# Side-chain requirements of a nanobody directed at a CdiI immunity protein

The surface covered by the nanobody was a largely helical patch on a CdiI immunity protein domain-containing protein from Pseudomonadota. Leucines, a cysteine and a loop tryptophan gave it a hydrophobic character, while an aspartate, a glutamate and a lysine offered charged partners. All structures and outcomes below were computed, and remain plausible predictions that no experiment has checked.

Target sequence, possibly one domain of the protein: MNIALPDWYDELLEFECESKGCVLNLNVVINGEERVINFYDLTRFSQDVESELNENGYFNDENAVILLKVTKNNIMGYLYSLVS

Starting nanobody: QVQLVESGGGLVQPGRSLRLSCAASGYTLGDYTVAWYRQAPGKQRELVASIYIDGRTKYADSVKGRFTISRDNGKNTVYLQMNSLKPEDTAVYYCNVPPMGYWGQGTQVTVSS

Structure prediction before any mutation:
């Protein structure tokens, strides 16, 4: 079982993503298969949904995953659940 | 709509300089880490330089001492000053805002005699 995050995802970016409540368009590799996931906390998700509804009149994000906090631990916890 | 536009690329002789620009519309670059990447033909995209929210910078070993990343928040723009260019710096250069997953279209830099 092999999970890889992008090389730009370092400690400083991890802290920034937690503070912003999101990491979007995250390319992950799980057992050689590439996937794109949008991680949010609830606050950021709600803000983005409202913004898209106001701008476009609808919201659709099939790749959204909502975490209690957008931390590396919570991201990895979710990714491991996909392969378990 | 959020957009990132790279500019400043071109064909230059070895030893010369170029300055690349990454301009954003639709959001404030100063609130995010911004990175420059490059991709040469047949190679994987590699990180060149990052500038963090607090102003710290990070460079790939291959460009350290030659390239400088900076930002001008008044113009909502991030720059890559590339000095002492070498043929191995030939690539398409992209700016990127990693937390938001935004990429620009890229700007070609070619270093050749």

Numbering is sequential along each chain and follows no antibody scheme. Each round edited the baseline, the best design up to that point, which was initially the starting nanobody.

## Round 1: Y52F

Y52F, in CDR2, was predicted to impair binding. The binder's Tyr52 had hydrogen-bonded to target Asp10 and rested against Leu12 and Leu13, whereas the variant could not be placed reliably. Phenylalanine lacks only the hydroxyl, which suggested that the bond to Asp10 mattered.

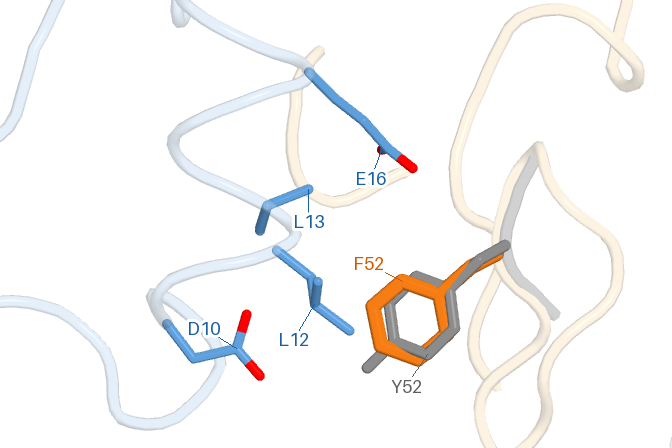
Y52F, with the old side chain in gray, the new one in orange, and target Asp10, Leu12, Leu13 and Glu16 in blue. These views use one predicted model apiece and draw its polar contacts as dashes; some don't hold up in repeat predictions, and the text doesn't count them.

## Round 2: Y52K, P99L and G101D

Predicted affinity fell when Y52K was combined with the CDR3 edits P99L and G101D. In the baseline, Pro99 lay against target Leu13, Glu16 and Cys17 and shared a backbone hydrogen bond with Leu24, while Gly101 only grazed Leu24 and Asn25. No dependable complex emerged, and the loss of the Tyr52 ring could not be separated from the other changes.

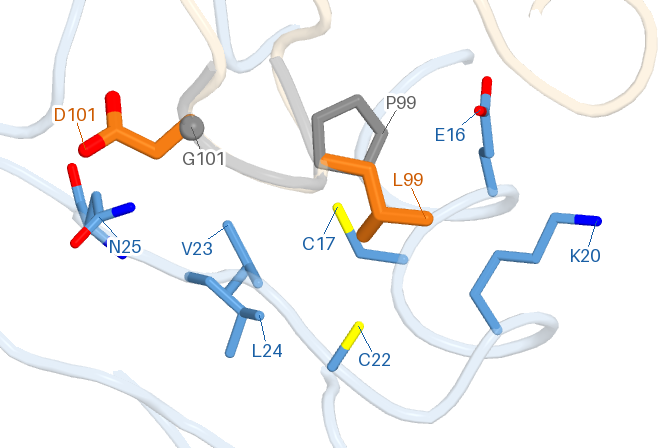
P99L and G101D, laid onto the baseline pose near target Glu16, Cys17, Leu24 and Asn25.

## Round 3: T33V, Y52H and G101Q

The variant with T33V, Y52H and G101Q was predicted to bind worse. Thr33, in CDR1, had touched target Leu13 and held Glu16 through both backbone and side-chain hydrogen bonds. The edits removed the hydroxyls facing target Glu16 and Asp10, a possible cause, although the variant's position remained uncertain.

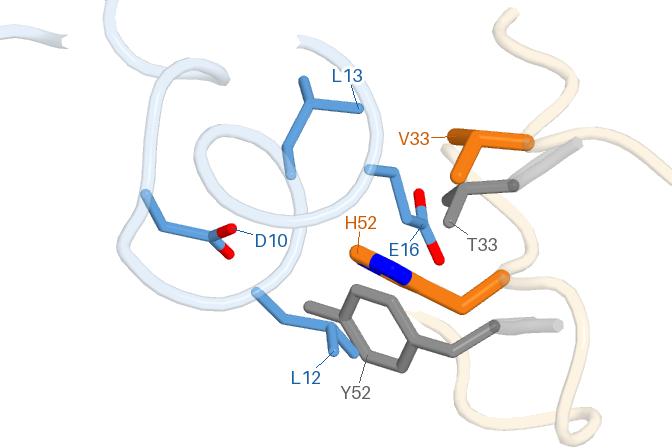
Y52H and T33V beside target Asp10, Leu12, Leu13 and Glu16.

## Round 4: T33I

On its own, T33I lowered predicted affinity. Isoleucine is branched like threonine, but it is larger and its side chain cannot hydrogen-bond to target Glu16. No trustworthy pose was found, so a need for a small polar residue here was an inference from chemistry.

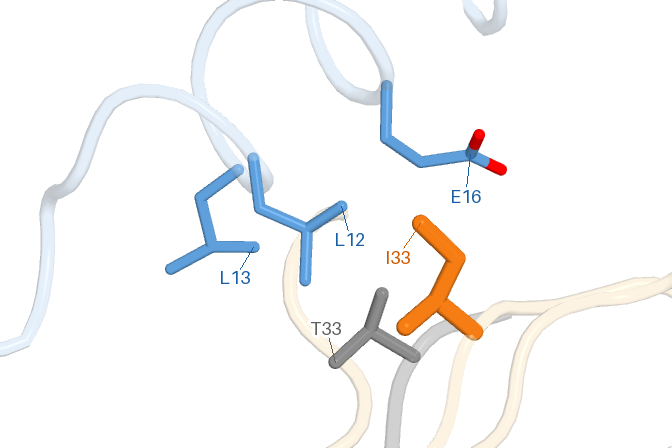
T33I with target Leu12, Leu13 and Glu16.

## Round 5: Y32R, K58E and P99R

Together, Y32R, K58E and P99R were predicted to impair binding. Tyr32 in CDR1 had leaned on target Lys20, and Lys58 in CDR2 had formed a salt bridge with target Asp10. Both substitutions could have brought like charges together, but the geometry was unresolved and Arg99 may also have contributed.

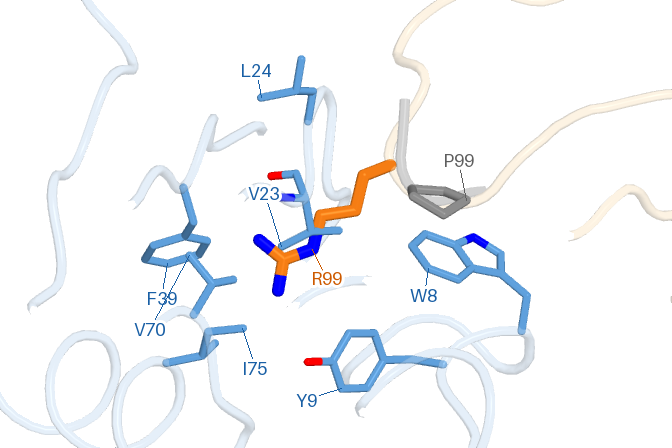
P99R, laid onto the baseline pose, with target residues including Trp8, Tyr9, Val23 and Leu24.

## Round 6: Y52K, R56Y and G101S

Y52K, R56Y and G101S gave a design predicted to bind worse. The binder's Tyr52 and Arg56 had both met target Leu12, and their replacements had no well-defined placement. A new ring at position 56 apparently did not make up for the accompanying changes.

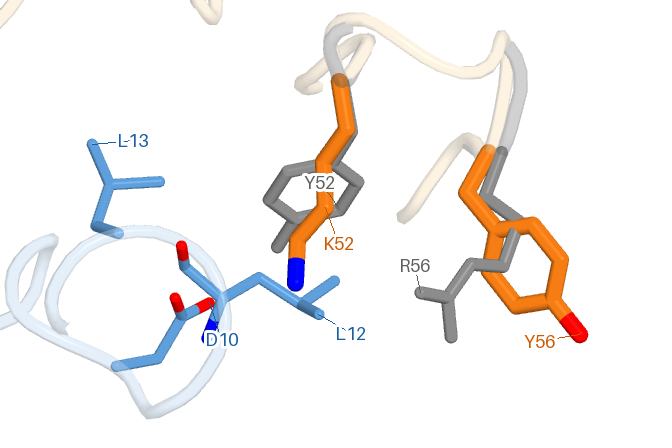
Y52K and R56Y, superposed on the baseline pose beside target Asp10, Leu12 and Leu13.

## Round 7: T33H, P98V and P99N

With T33H, P98V and P99N, predicted affinity fell. Pro98 in CDR3 had contacted target Trp8 and Leu13. Replacing both prolines may have loosened the loop, and histidine may have disturbed the bonds to target Glu16, but the modelled complex was too uncertain to tell.

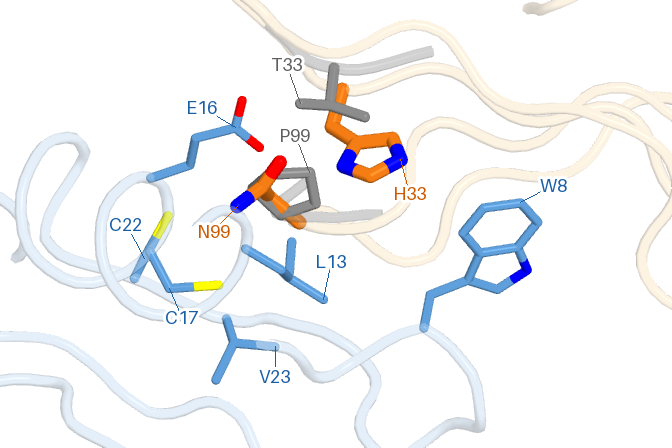
P99N and T33H near target Trp8, Leu13, Glu16 and Cys17.

## Round 8: T33Y, P98A and G101Y

The combination of T33Y, P98A and G101Y was predicted to impair binding. It put large rings at two formerly small positions and left less side chain to cover target Trp8 and Leu13. No convincing arrangement resulted, and no single edit could be blamed.

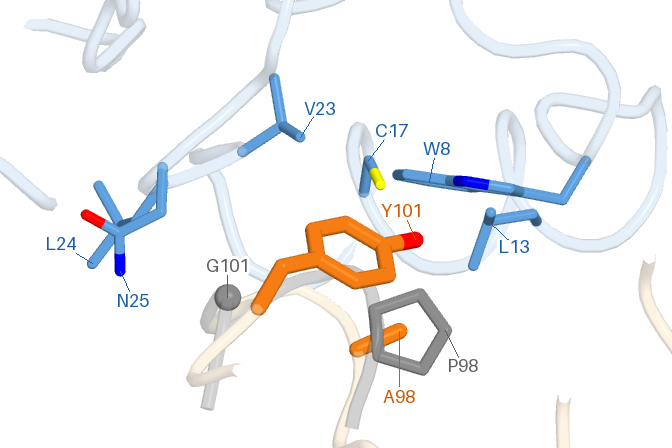
G101Y and P98A near target Trp8, Leu13, Leu24 and Asn25.

## Round 9: Y32Q

The Y32Q variant was predicted to bind worse. Tyrosine had offered target Lys20 a broad, flat face of the kind that suits a lysine's long side chain. Flexible glutamine probably supplied a poorer surface, although its contacts could not be established.

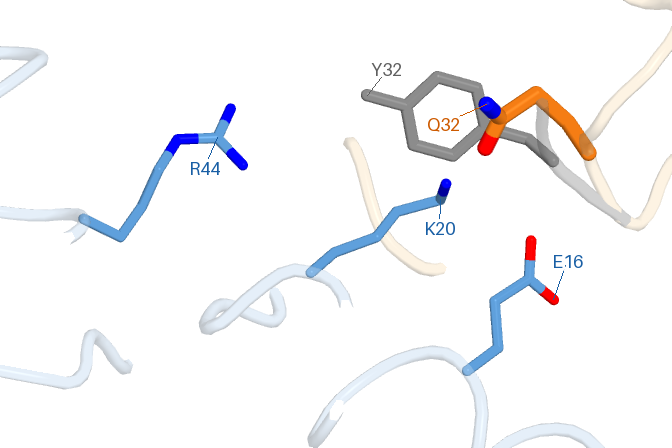
Y32Q with target Glu16, Lys20 and Arg44.

## Round 10: P99W

Predicted affinity fell with P99W, leaving the starting nanobody as the baseline. Compact proline had fitted against target Leu13, Glu16 and Cys17, whereas the tryptophan variant had no reliable fit. The indole may have been too large for a position whose backbone bonded directly to target Leu24.

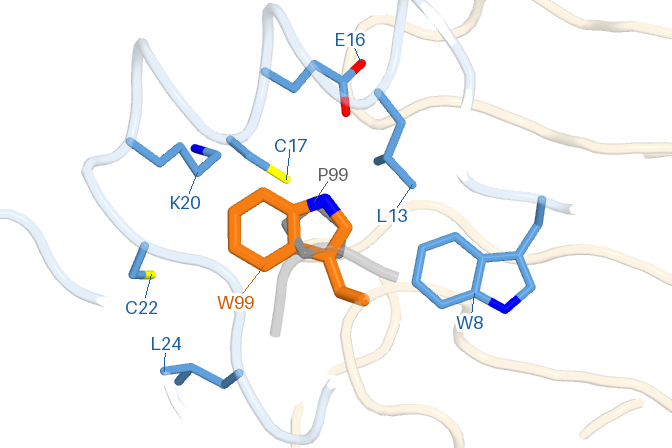
P99W among target residues including Leu13, Glu16, Cys17 and Leu24.

## Round 11: I53T, P98L and P99V

I53T, P98L and P99V were together predicted to improve binding greatly, and all three entered the baseline. Leu98 retained the contacts with target Trp8 and Leu13. Val99 kept the contact with target Glu16 and the backbone bond to Leu24, but exchanged Leu13 and Cys17 for Lys20 and Cys22. In CDR2, Thr53 only brushed target Glu16, against which isoleucine had rested.

Elsewhere, the binder's Met100 gained contact with target Leu24, and framework Tyr37 lost contact with target Trp8. Aliphatic residues may have let CDR3 settle more fully onto the hydrophobic surface than two prolines had, but this round did not isolate any edit.

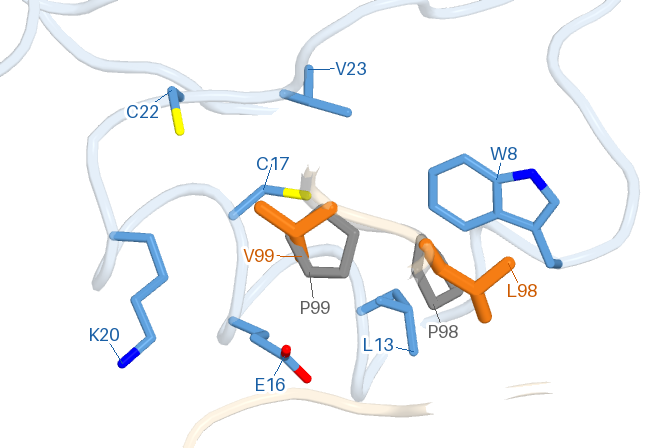
P99V and P98L with target residues including Trp8, Leu13, Glu16, Lys20 and Cys22.

## Round 12: Y52D, R56L and Y102K

Against the new baseline, the variant with Y52D, R56L and Y102K was predicted to bind far worse. Asp52 and Leu56 made no lasting contacts, giving up those their predecessors had made across target Asp10, Leu12 and Leu13. Lys102 in CDR3 just reached target Asn25, whereas tyrosine had had no stable partner.

The binder's Leu47 and Leu98 now met target Leu12, while Thr33 lost target Leu13 and Leu98 lost target Trp8. Repulsion between Asp52 and target Asp10 may have contributed to this rearrangement.

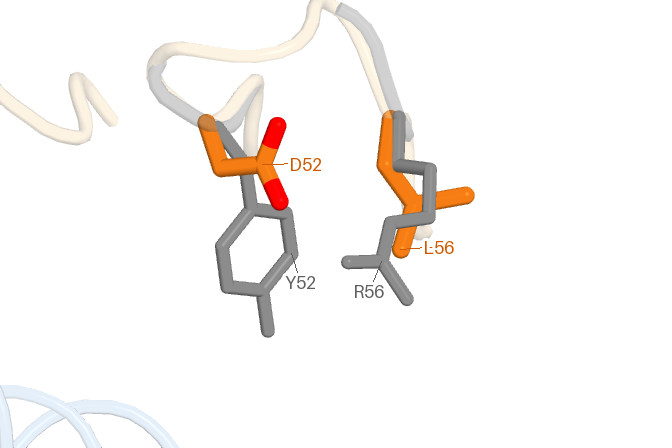
Y52D and R56L, with the old binder laid onto the new pose and no target residue close enough to draw.

## Round 13: T33R

T33R caused a steep fall in predicted affinity. Threonine had fitted beside target Leu13 while bonding to Glu16, and the arginine variant could not be positioned with confidence. Although arginine can pair with glutamate, it was probably too long for this site.

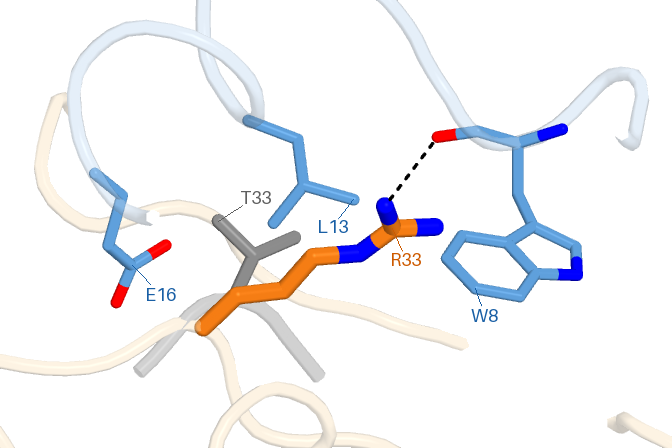
T33R with target Trp8, Leu13 and Glu16.

## Round 14: L98V

L98V was predicted to impair binding severely. Both residues touched target Trp8 and Leu13, so the contacts alone did not explain the result. Leucine's longer reach may have filled the space more closely.

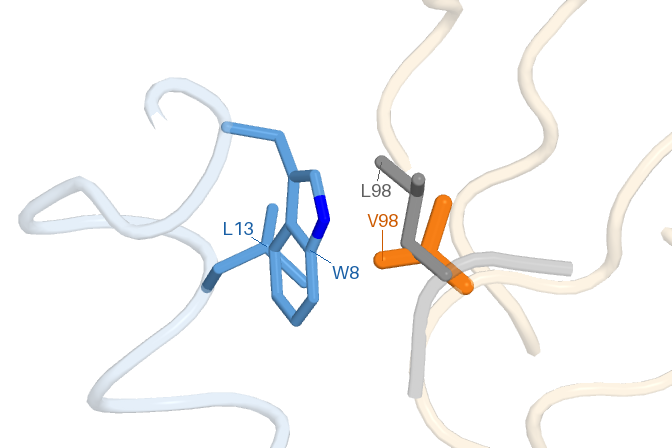
L98V against target Trp8 and Leu13.

## Round 15: Y32F

The nanobody carrying Y32F was predicted to bind worse. Phenylalanine lay against target Lys20 just as tyrosine had. The hydroxyl therefore seemed to contribute something, though no specific contact accounted for it.

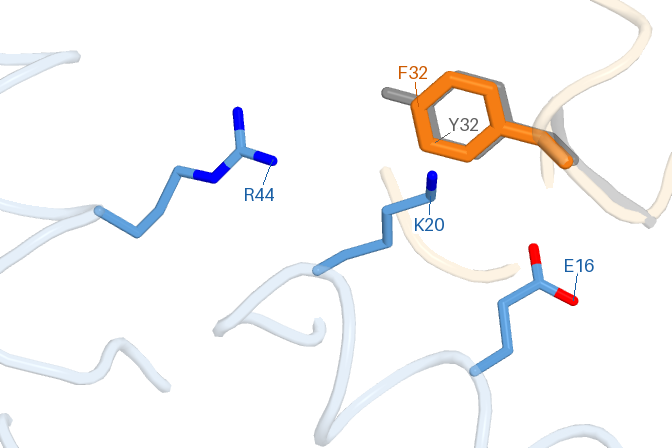
Y32F beside target Glu16, Lys20 and Arg44.

## Round 16: V99W

Predicted affinity fell sharply with V99W. Valine had sat among target Glu16, Lys20 and Cys22, but no credible complex was obtained with tryptophan. As in round 10, excess bulk was a likely cause.

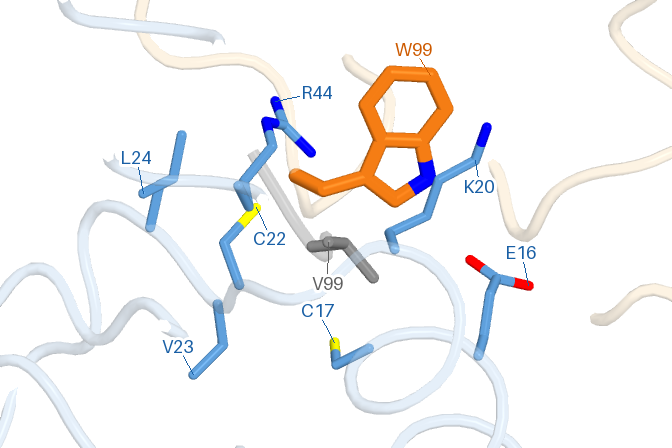
V99W near target Glu16, Cys17, Lys20, Cys22 and Leu24.

## Round 17: V99I

Predicted affinity rose with V99I, which was carried into the baseline. Isoleucine preserved the contacts with target Glu16 and Lys20 and the backbone bond to Leu24, and touched Cys17 in place of Cys22. Its extra carbon plausibly improved the fit enough to outweigh the loss of a backbone hydrogen bond between the binder's Asp31 and target Lys20.

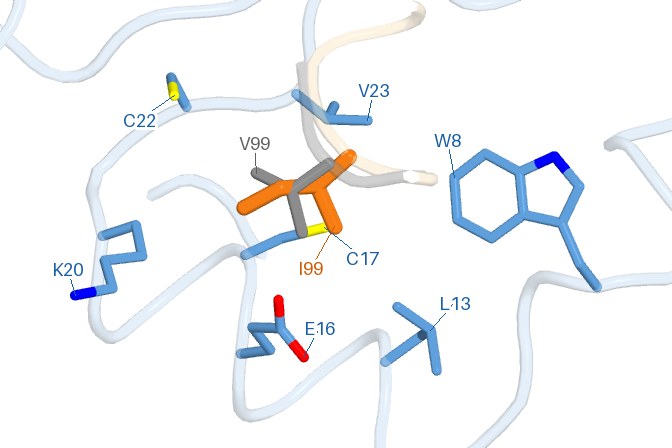
V99I among target residues including Glu16, Cys17, Lys20 and Cys22.

## Round 18: Y52K

Y52K alone was predicted to impair binding greatly. Lys52 formed a salt bridge with target Asp10 and still touched Leu12, but lacked tyrosine's contact with Leu13. The binder's Arg56 also lost target Leu12, while Asp31 gained a salt bridge with target Lys20. The new charge pairs apparently could not replace a ring covering the leucines.

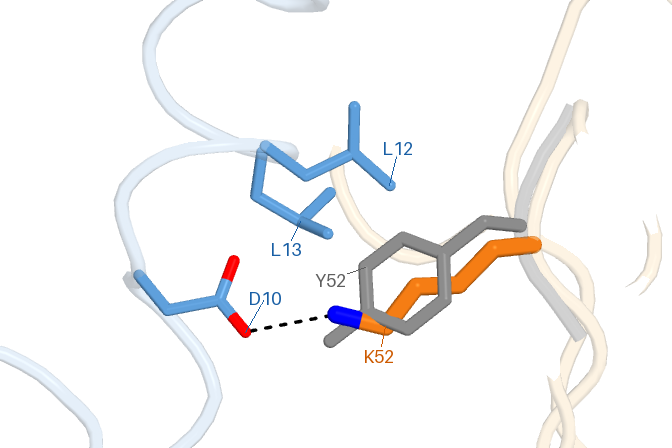
Y52K with target Asp10, Leu12 and Leu13.

## The resulting design and the target's preferences

The best design came from round 17 and differed from the start by I53T, P98L and P99I. It was predicted to bind far better than the starting nanobody, with moderate confidence in the modelled interface.

Final nanobody: QVQLVESGGGLVQPGRSLRLSCAASGYTLGDYTVAWYRQAPGKQRELVASIYTDGRTKYADSVKGRFTISRDNGKNTVYLQMNSLKPEDTAVYYCNVLIMGYWGQGTQVTVSS

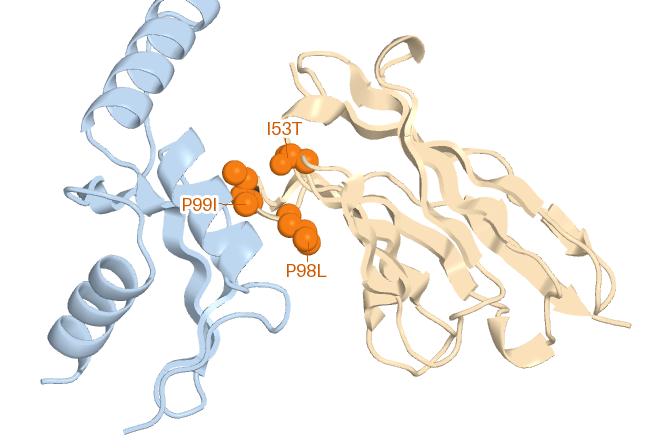
The final complex, with the target in pale blue, the binder in pale orange and the side chains changed from the start as orange spheres.

In CDR3, the predictions favored medium-sized aliphatic side chains: leucine at position 98 against target Trp8 and Leu13, and isoleucine at 99 against target Glu16, Cys17 and Lys20, with its backbone bonded to Leu24. The binder's Met100, never edited, extended the interface over target Leu24 and made a backbone hydrogen bond to Asn25.

In CDR1 and CDR2, they favored keeping Tyr32 against target Lys20, the small Thr33 bonded to target Glu16, and Tyr52 joining a bond to target Asp10 with cover for Leu12 and Leu13. The binder's Arg56 and Lys58 contacted target Leu12 and Asp10 respectively, although these positions, like 53, were never edited alone.

The predictions argued against tryptophan at binder position 99, shortening Leu98 to valine, larger residues at 33, removing the hydroxyl of Tyr32 or Tyr52, and trading the Tyr52 ring for a complementary charge.